A two-helix minibinder against a J domain-containing protein

We start with a 63-residue minibinder that lays two helices across a J domain-containing protein from Planctomycetota.

Here is the target: MTDDTSTPSQGDVPEDPFDLLGIEPQFDLDLEKMRARVRRRLASCHPDMCLDPVQQADATRMSARLNEARDLLENDERRANLLHARLGGPSARMDGSLPPDFLMEILDIRMRLEQAIENHDLVESSALKSWAMGERARLRSEVAAGLERMADGEDLGASVRGHLNIWRYIERMLSQLDSMVDESGESG

And here is the starting design: SLEELFDELAETFRADNESMDKLEESRRDGRPSPSDREENEAAYRRFIEILLELMKAIKEARR

The two are predicted to dock like this:
Amino acid sequence: MTDDTSTPSQGDVPEDPFDLLGIEPQFDLDLEKMRARVRRRLASCHPDMCLDPVQQADATRMSARLNEARDLLENDERRANLLHARLGGPSARMDGSLPPDFLMEILDIRMRLEQAIENHDLVESSALKSWAMGERARLRSEVAAGLERMADGEDLGASVRGHLNIWRYIERMLSQLDSMVDESGESG
Amino acid sequence: SLEELFDELAETFRADNESMDKLEESRRDGRPSPSDREENEAAYRRFIEILLELMKAIKEARR
């Protein structure tokens, strides 16, 4: 039995990067193998390989989709969010809250950051960046373990969502700290 | 109230994430928009303002 309502030649392209690339969904991904597969796919669908304007347009759209999938899977945080959603976990739109224990920890950190910005304090900014990088590494490990347990059937969708929200905050903080380097006054 | 501030924090966090996604999409398309950058900066600023306001409220509740 089939209720296949549409079977366009190239319009039926999976949105999920793992499905698009035919790669097994997992957090511990061999990025070099993934990149190699993307390169092969890009070469075989490049617009220069097409004689027909319709085929050229389709190839351009597929190339964009392949590049987007590569970029998403190369990013640990984005890849973790994708896997969490595949396992039935709630999205950030459904649950954007930061866990209370984390909030208590970051209040002091945020106050220090505001003072470092005002004082142009490079030593303090470097210390805060080191702390955030440490948190990134810890969150990566905890989320990976949580995703593994979810894949084994444990009901951890909300718990992992909380860690993913923390991870997003840390990435934002790191981005802000990186932009502060231009205002440090470290001129030659 | 603290409950209202936690809800607002979650909402502003969501808005910041959505504005960042929009900004990344425009950069990938090679058509960055100054207004998208301004919206993203404003969204982040609102989130930080609510975070700092929550800090004050927690300190007051502990008195």

Every structure and effect we discuss comes from computer prediction, not measurement. On the binder's first helix, F13 nestles among target G96, L98, N165, R168 and Y169, while acidic side chains pair with target R78, R93 and R172. On the second helix, Y44 hydrogen-bonds to target R110 and Q176, and nonpolar residues cover target M104, I106 and L107. We compare each mutant with the best design so far, the incumbent.

1. Carrying F13R+N17K, the binder is predicted to be far weaker than the incumbent. These first-helix edits remove the nestled ring and the asparagine that bonds to target R168. The mutant cannot be placed reliably, so we can only infer that two new positive charges suit this arginine-rich surface poorly.

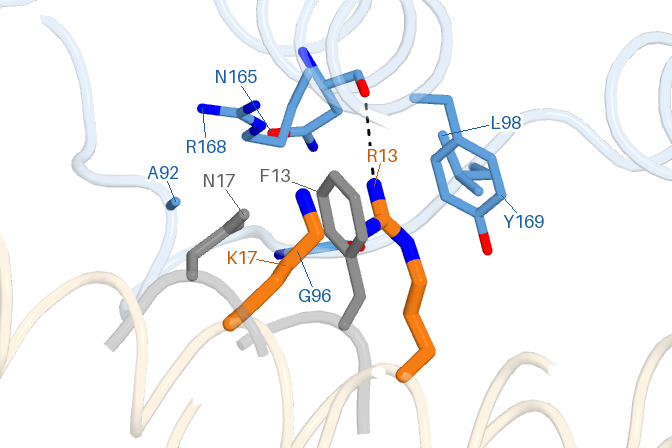
F13R+N17K near target L98, N165, R168 and Y169, with old side chains gray, new ones orange and target residues blue. In every panel, a dashed line is a polar contact in that particular model; only those that persist from model to model count as bonds in the text.

2. With E24L+Y44D in place, the target is predicted to be engaged far worse than by the incumbent. Leucine cannot keep E24's salt bridge to target R78, and aspartate lacks the ring that lies against target R172 and Q176. No dependable pose emerges, and we cannot assign the loss to either edit.

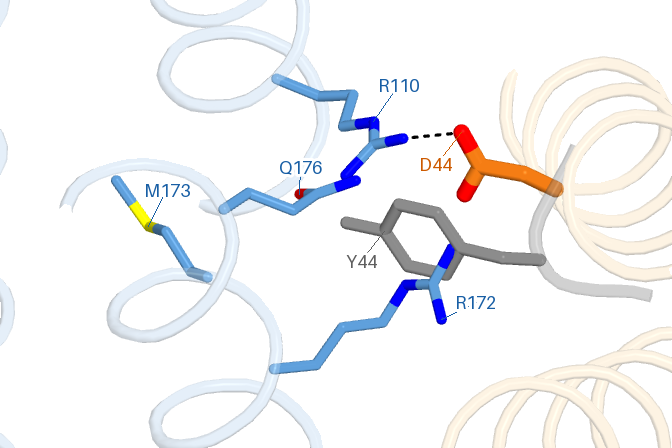
Y44D beside target R110, R172 and Q176.

3. With K59R in place, predicted binding is about the same as for the incumbent. Near the end of the second helix, lysine has no lasting partner and arginine only grazes target M111. Binder N17 loses its bond to target R168 at no evident cost. We keep lysine.

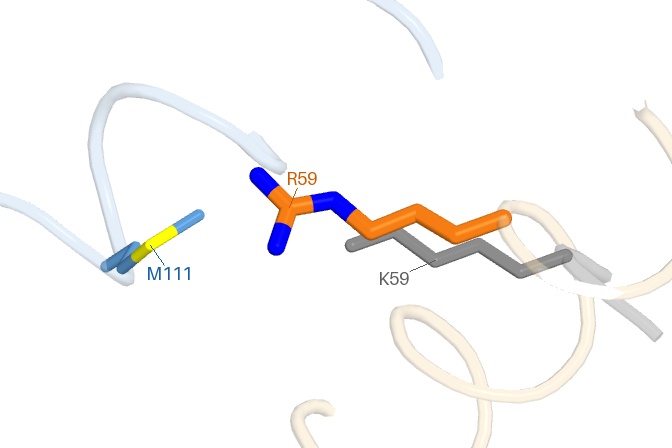
K59R beside target M111.

4. F13M+K59Q makes predicted binding weaker. Methionine still touches target G96, L98 and N165, but misses R168 and Y169. The binder shifts, and its D21 loses a salt bridge to target R78. Position 59 has no steady contact either way, so the missing ring is the likelier cause.

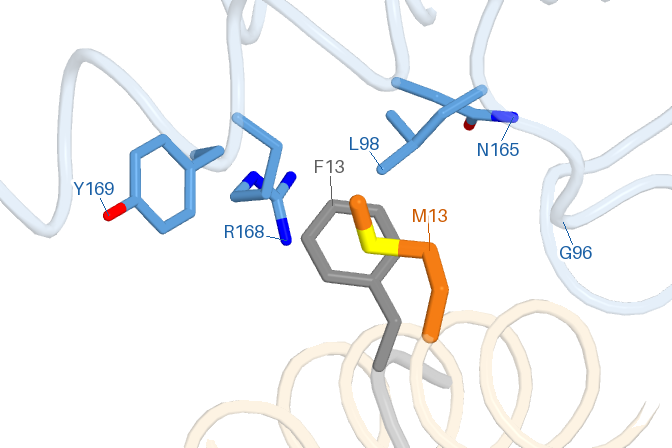
F13M among target G96, L98, N165, R168 and Y169.

5. Carrying F13Y+Y44S, the binder is expected to be far weaker than the incumbent. One edit adds a hydroxyl to a closely surrounded ring, and the other removes the tyrosine that reaches target R110 and Q176. Either could hurt, and there is no trustworthy pose to tell us which.

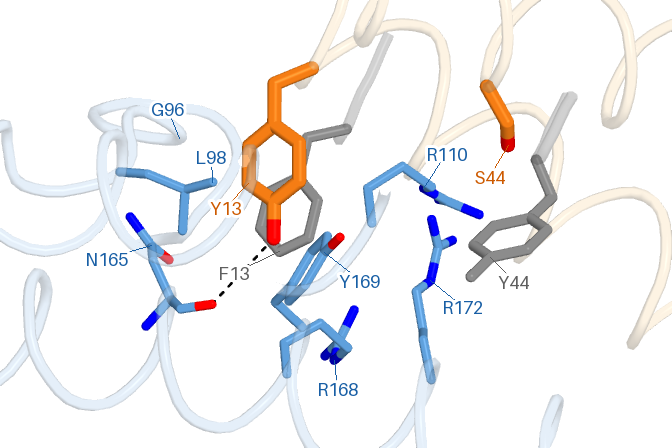
F13Y+Y44S with target L98, R110, Y169 and R172.

6. With Y44W in place, the target is modelled as engaged about as well as by the incumbent. Tryptophan gives up the hydrogen bonds to target R110 and Q176 and rests against Y169 and R172. Perhaps its broader face compensates, or those bonds are worth little. The starting design stays.

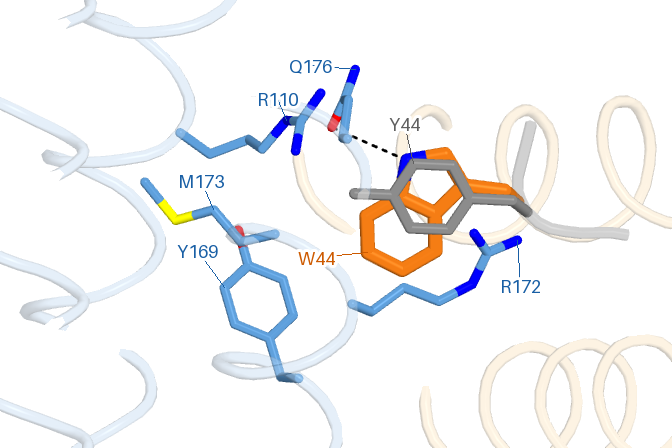
Y44W near target R110, Y169, R172 and Q176.

7. With L52Q in place, computed binding is weaker than for the incumbent. This second-helix leucine only brushes target R110, whereas glutamine gains a hydrogen bond to target E114. The contacts don't explain the loss, which reminds us that an added bond guarantees nothing.

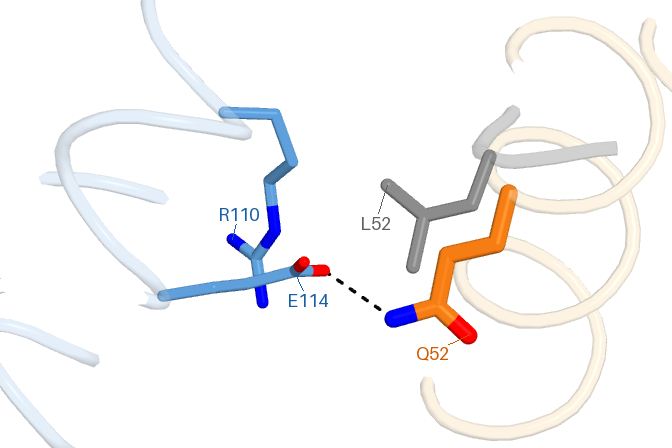
L52Q with target R110 and E114.

8. R28F+Y44D makes predicted binding stronger, and we carry both edits forward. Late in the first helix, R28 hardly reaches target E68. Phenylalanine, in a shifted pose, settles against target E15, D16, P17, L20, R65, E68 and A69, and its backbone bonds to R65. D44 has no steady partner, so the newly covered patch plausibly drives the gain, though R28F is not tested alone. Notice that Y44D also appears in the second mutant, with a very different result.

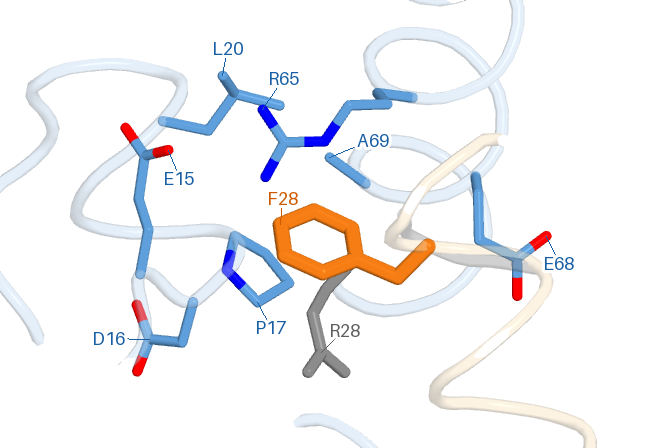
R28F with target P17, L20, R65 and A69, the old binder laid onto the new pose.

9. Carrying M20G, the binder is predicted to be weaker than the incumbent. Methionine only skims target R168 and R172, and glycine skims R172. Yet the pose moves, separating binder D21 from target R78 and binder E24 from target L72, while other contacts form. Flexible glycine may be unsettling the first helix.

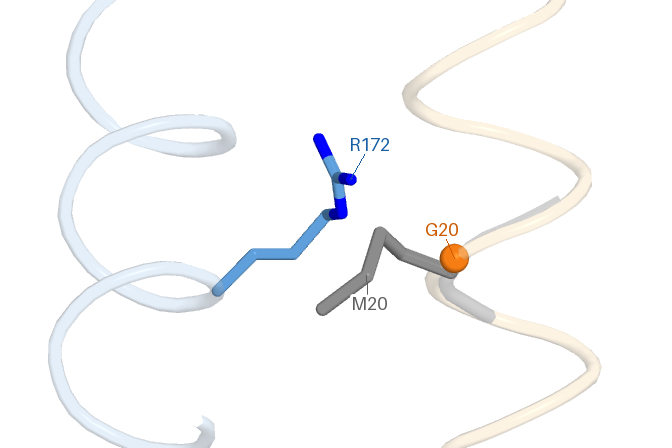
M20G near target R172, the old binder laid onto the new pose.

10. With I48E in place, the target is predicted to be engaged better than by the incumbent. In the middle of the second helix, isoleucine makes only glancing contact with target R110. Glutamate forms salt bridges with both R110 and R172 and a hydrogen bond with target Q176. An acid of this reach appears well matched to the two arginines, and we keep it.

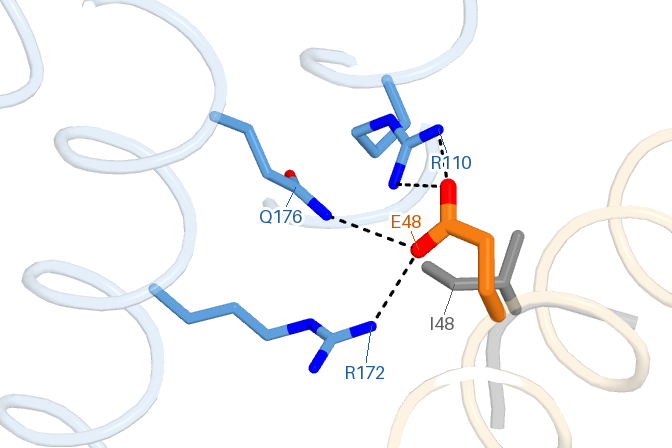
I48E with target R110, R172 and Q176.

11. With R27Q+F47Y in place, modelled binding is far weaker than for the incumbent. Position 27 still meets target E68, and position 47 still meets target Y169 and R172. Elsewhere, packing against target R65, L103 and I106 is lost. The added hydroxyl may be awkward to bury, or the lost charge may matter beside E68, but the contacts don't readily explain so large a drop.

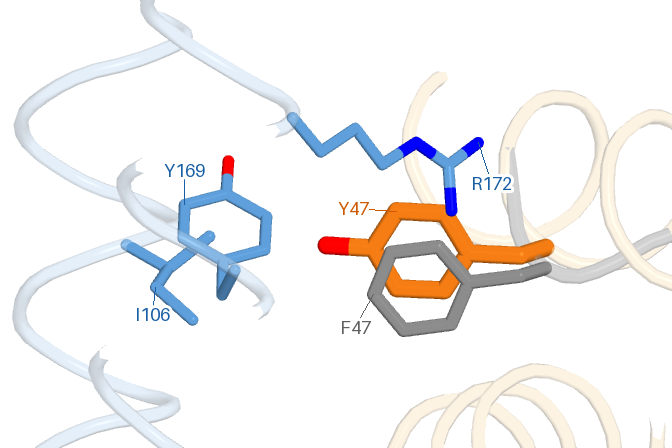
F47Y near target I106, Y169 and R172.

12. A10W+G30W makes expected binding far weaker. In the first helix, A10 has no steady contact, while tryptophan reaches target S97 and L103 and bonds to the backbone of L98. In the loop, W30 leans on target A64, which glycine scarcely touches. Meanwhile binder N17 lets go of target R168, and binder D21 loses its bridge to target R78. Bulk at either site, or losing a loop glycine, could strain the fit.

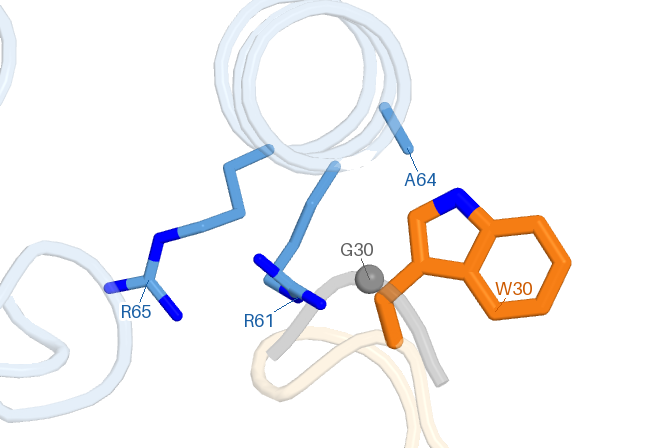
G30W beside target R61, A64 and R65.

13. Carrying A10Q+I58V, the binder is predicted to be stronger than the incumbent, and both edits stay. Glutamine, unlike alanine, lies against target S97, L98 and L103 and bonds to the L98 backbone. Nearby, binder N17 gains a hydrogen bond to target N165. On the second helix, V58 keeps target M111 but leaves L107, which binder M55 picks up. Q10 looks the likelier contributor, although we cannot separate the two.

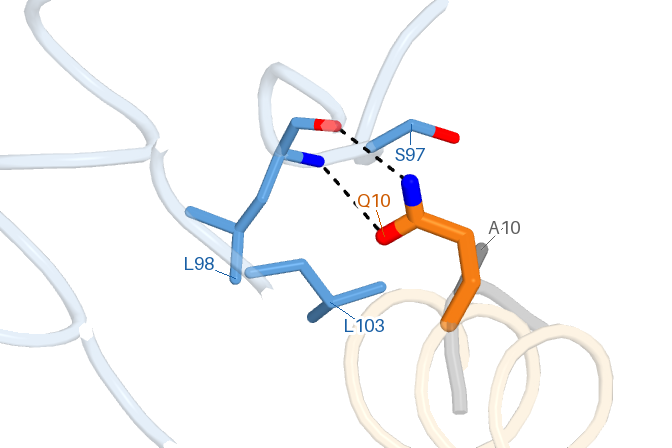
A10Q against target S97, L98 and L103.

14. With N17Y in place, the target is computed to be engaged about as well as by the incumbent. Asparagine bonds to target N165 and the G96 backbone. Tyrosine bonds instead to target N81 and R161 and lies against A92, N165 and R168, while binder L9, R14 and F28 each lose some packing. It looks like an even trade, and N17 stays.

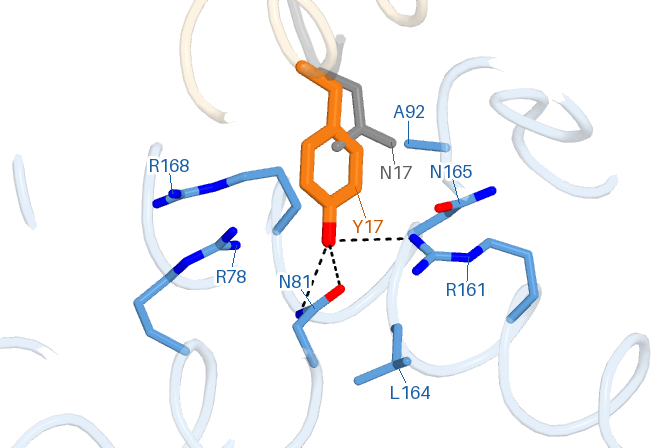
N17Y among target N81, A92, R161, N165 and R168.

15. With D21N+F47E in place, predicted binding is weaker than for the incumbent. At position 21, the salt bridge to target R78 becomes a hydrogen bond. At 47, ring packing against target Y169 and R172 gives way to a salt bridge with R172. Binder E48 also ends up near the like-charged target E114, and binder N17 loses its hydrogen bonds. Any of these may contribute.

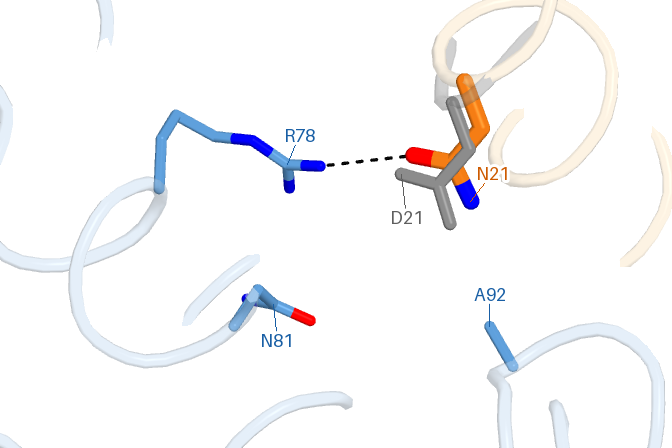
D21N near target R78, N81 and A92.

Our best design overall is therefore the thirteenth mutant, A10Q+R28F+Y44D+I48E+I58V relative to the start. Its interface is confidently modelled, and it is predicted to bind far better than the starting design.

Here is its sequence: SLEELFDELQETFRADNESMDKLEESRFDGRPSPSDREENEAADRRFEEILLELMKAVKEARR

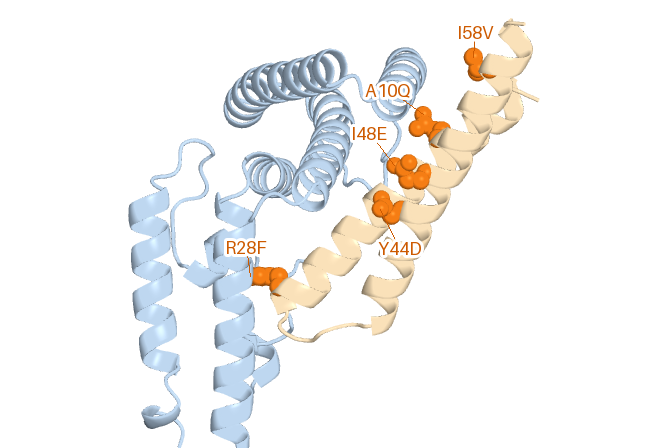
The final complex, with the target pale blue, the binder pale orange and side chains that differ from the start as orange spheres.

So what does this target want? The predictions favor phenylalanines at binder positions 13, 28 and 47: the first between target L98 and Y169, the second on the patch around P17, L20 and A69, and the third against Y169 and R172. They favor acids facing the target's arginines, most clearly binder E48 between R110 and R172, along with binder D21 and E24 at R78. The preferred design also reaches the target's L98 backbone with glutamine at position 10, and covers the target helix from L103 to M111 with nonpolar residues such as binder F6, L51 and M55.

The predictions tolerate tyrosine at binder position 17, tryptophan at 44 and arginine at 59, each in the design where it is tried. They argue against glycine at 20 and glutamine at 52. On the less direct evidence of paired edits, they also discourage replacing binder F13 or F47, neutralizing D21 or E24, and putting tryptophan in place of the loop's G30.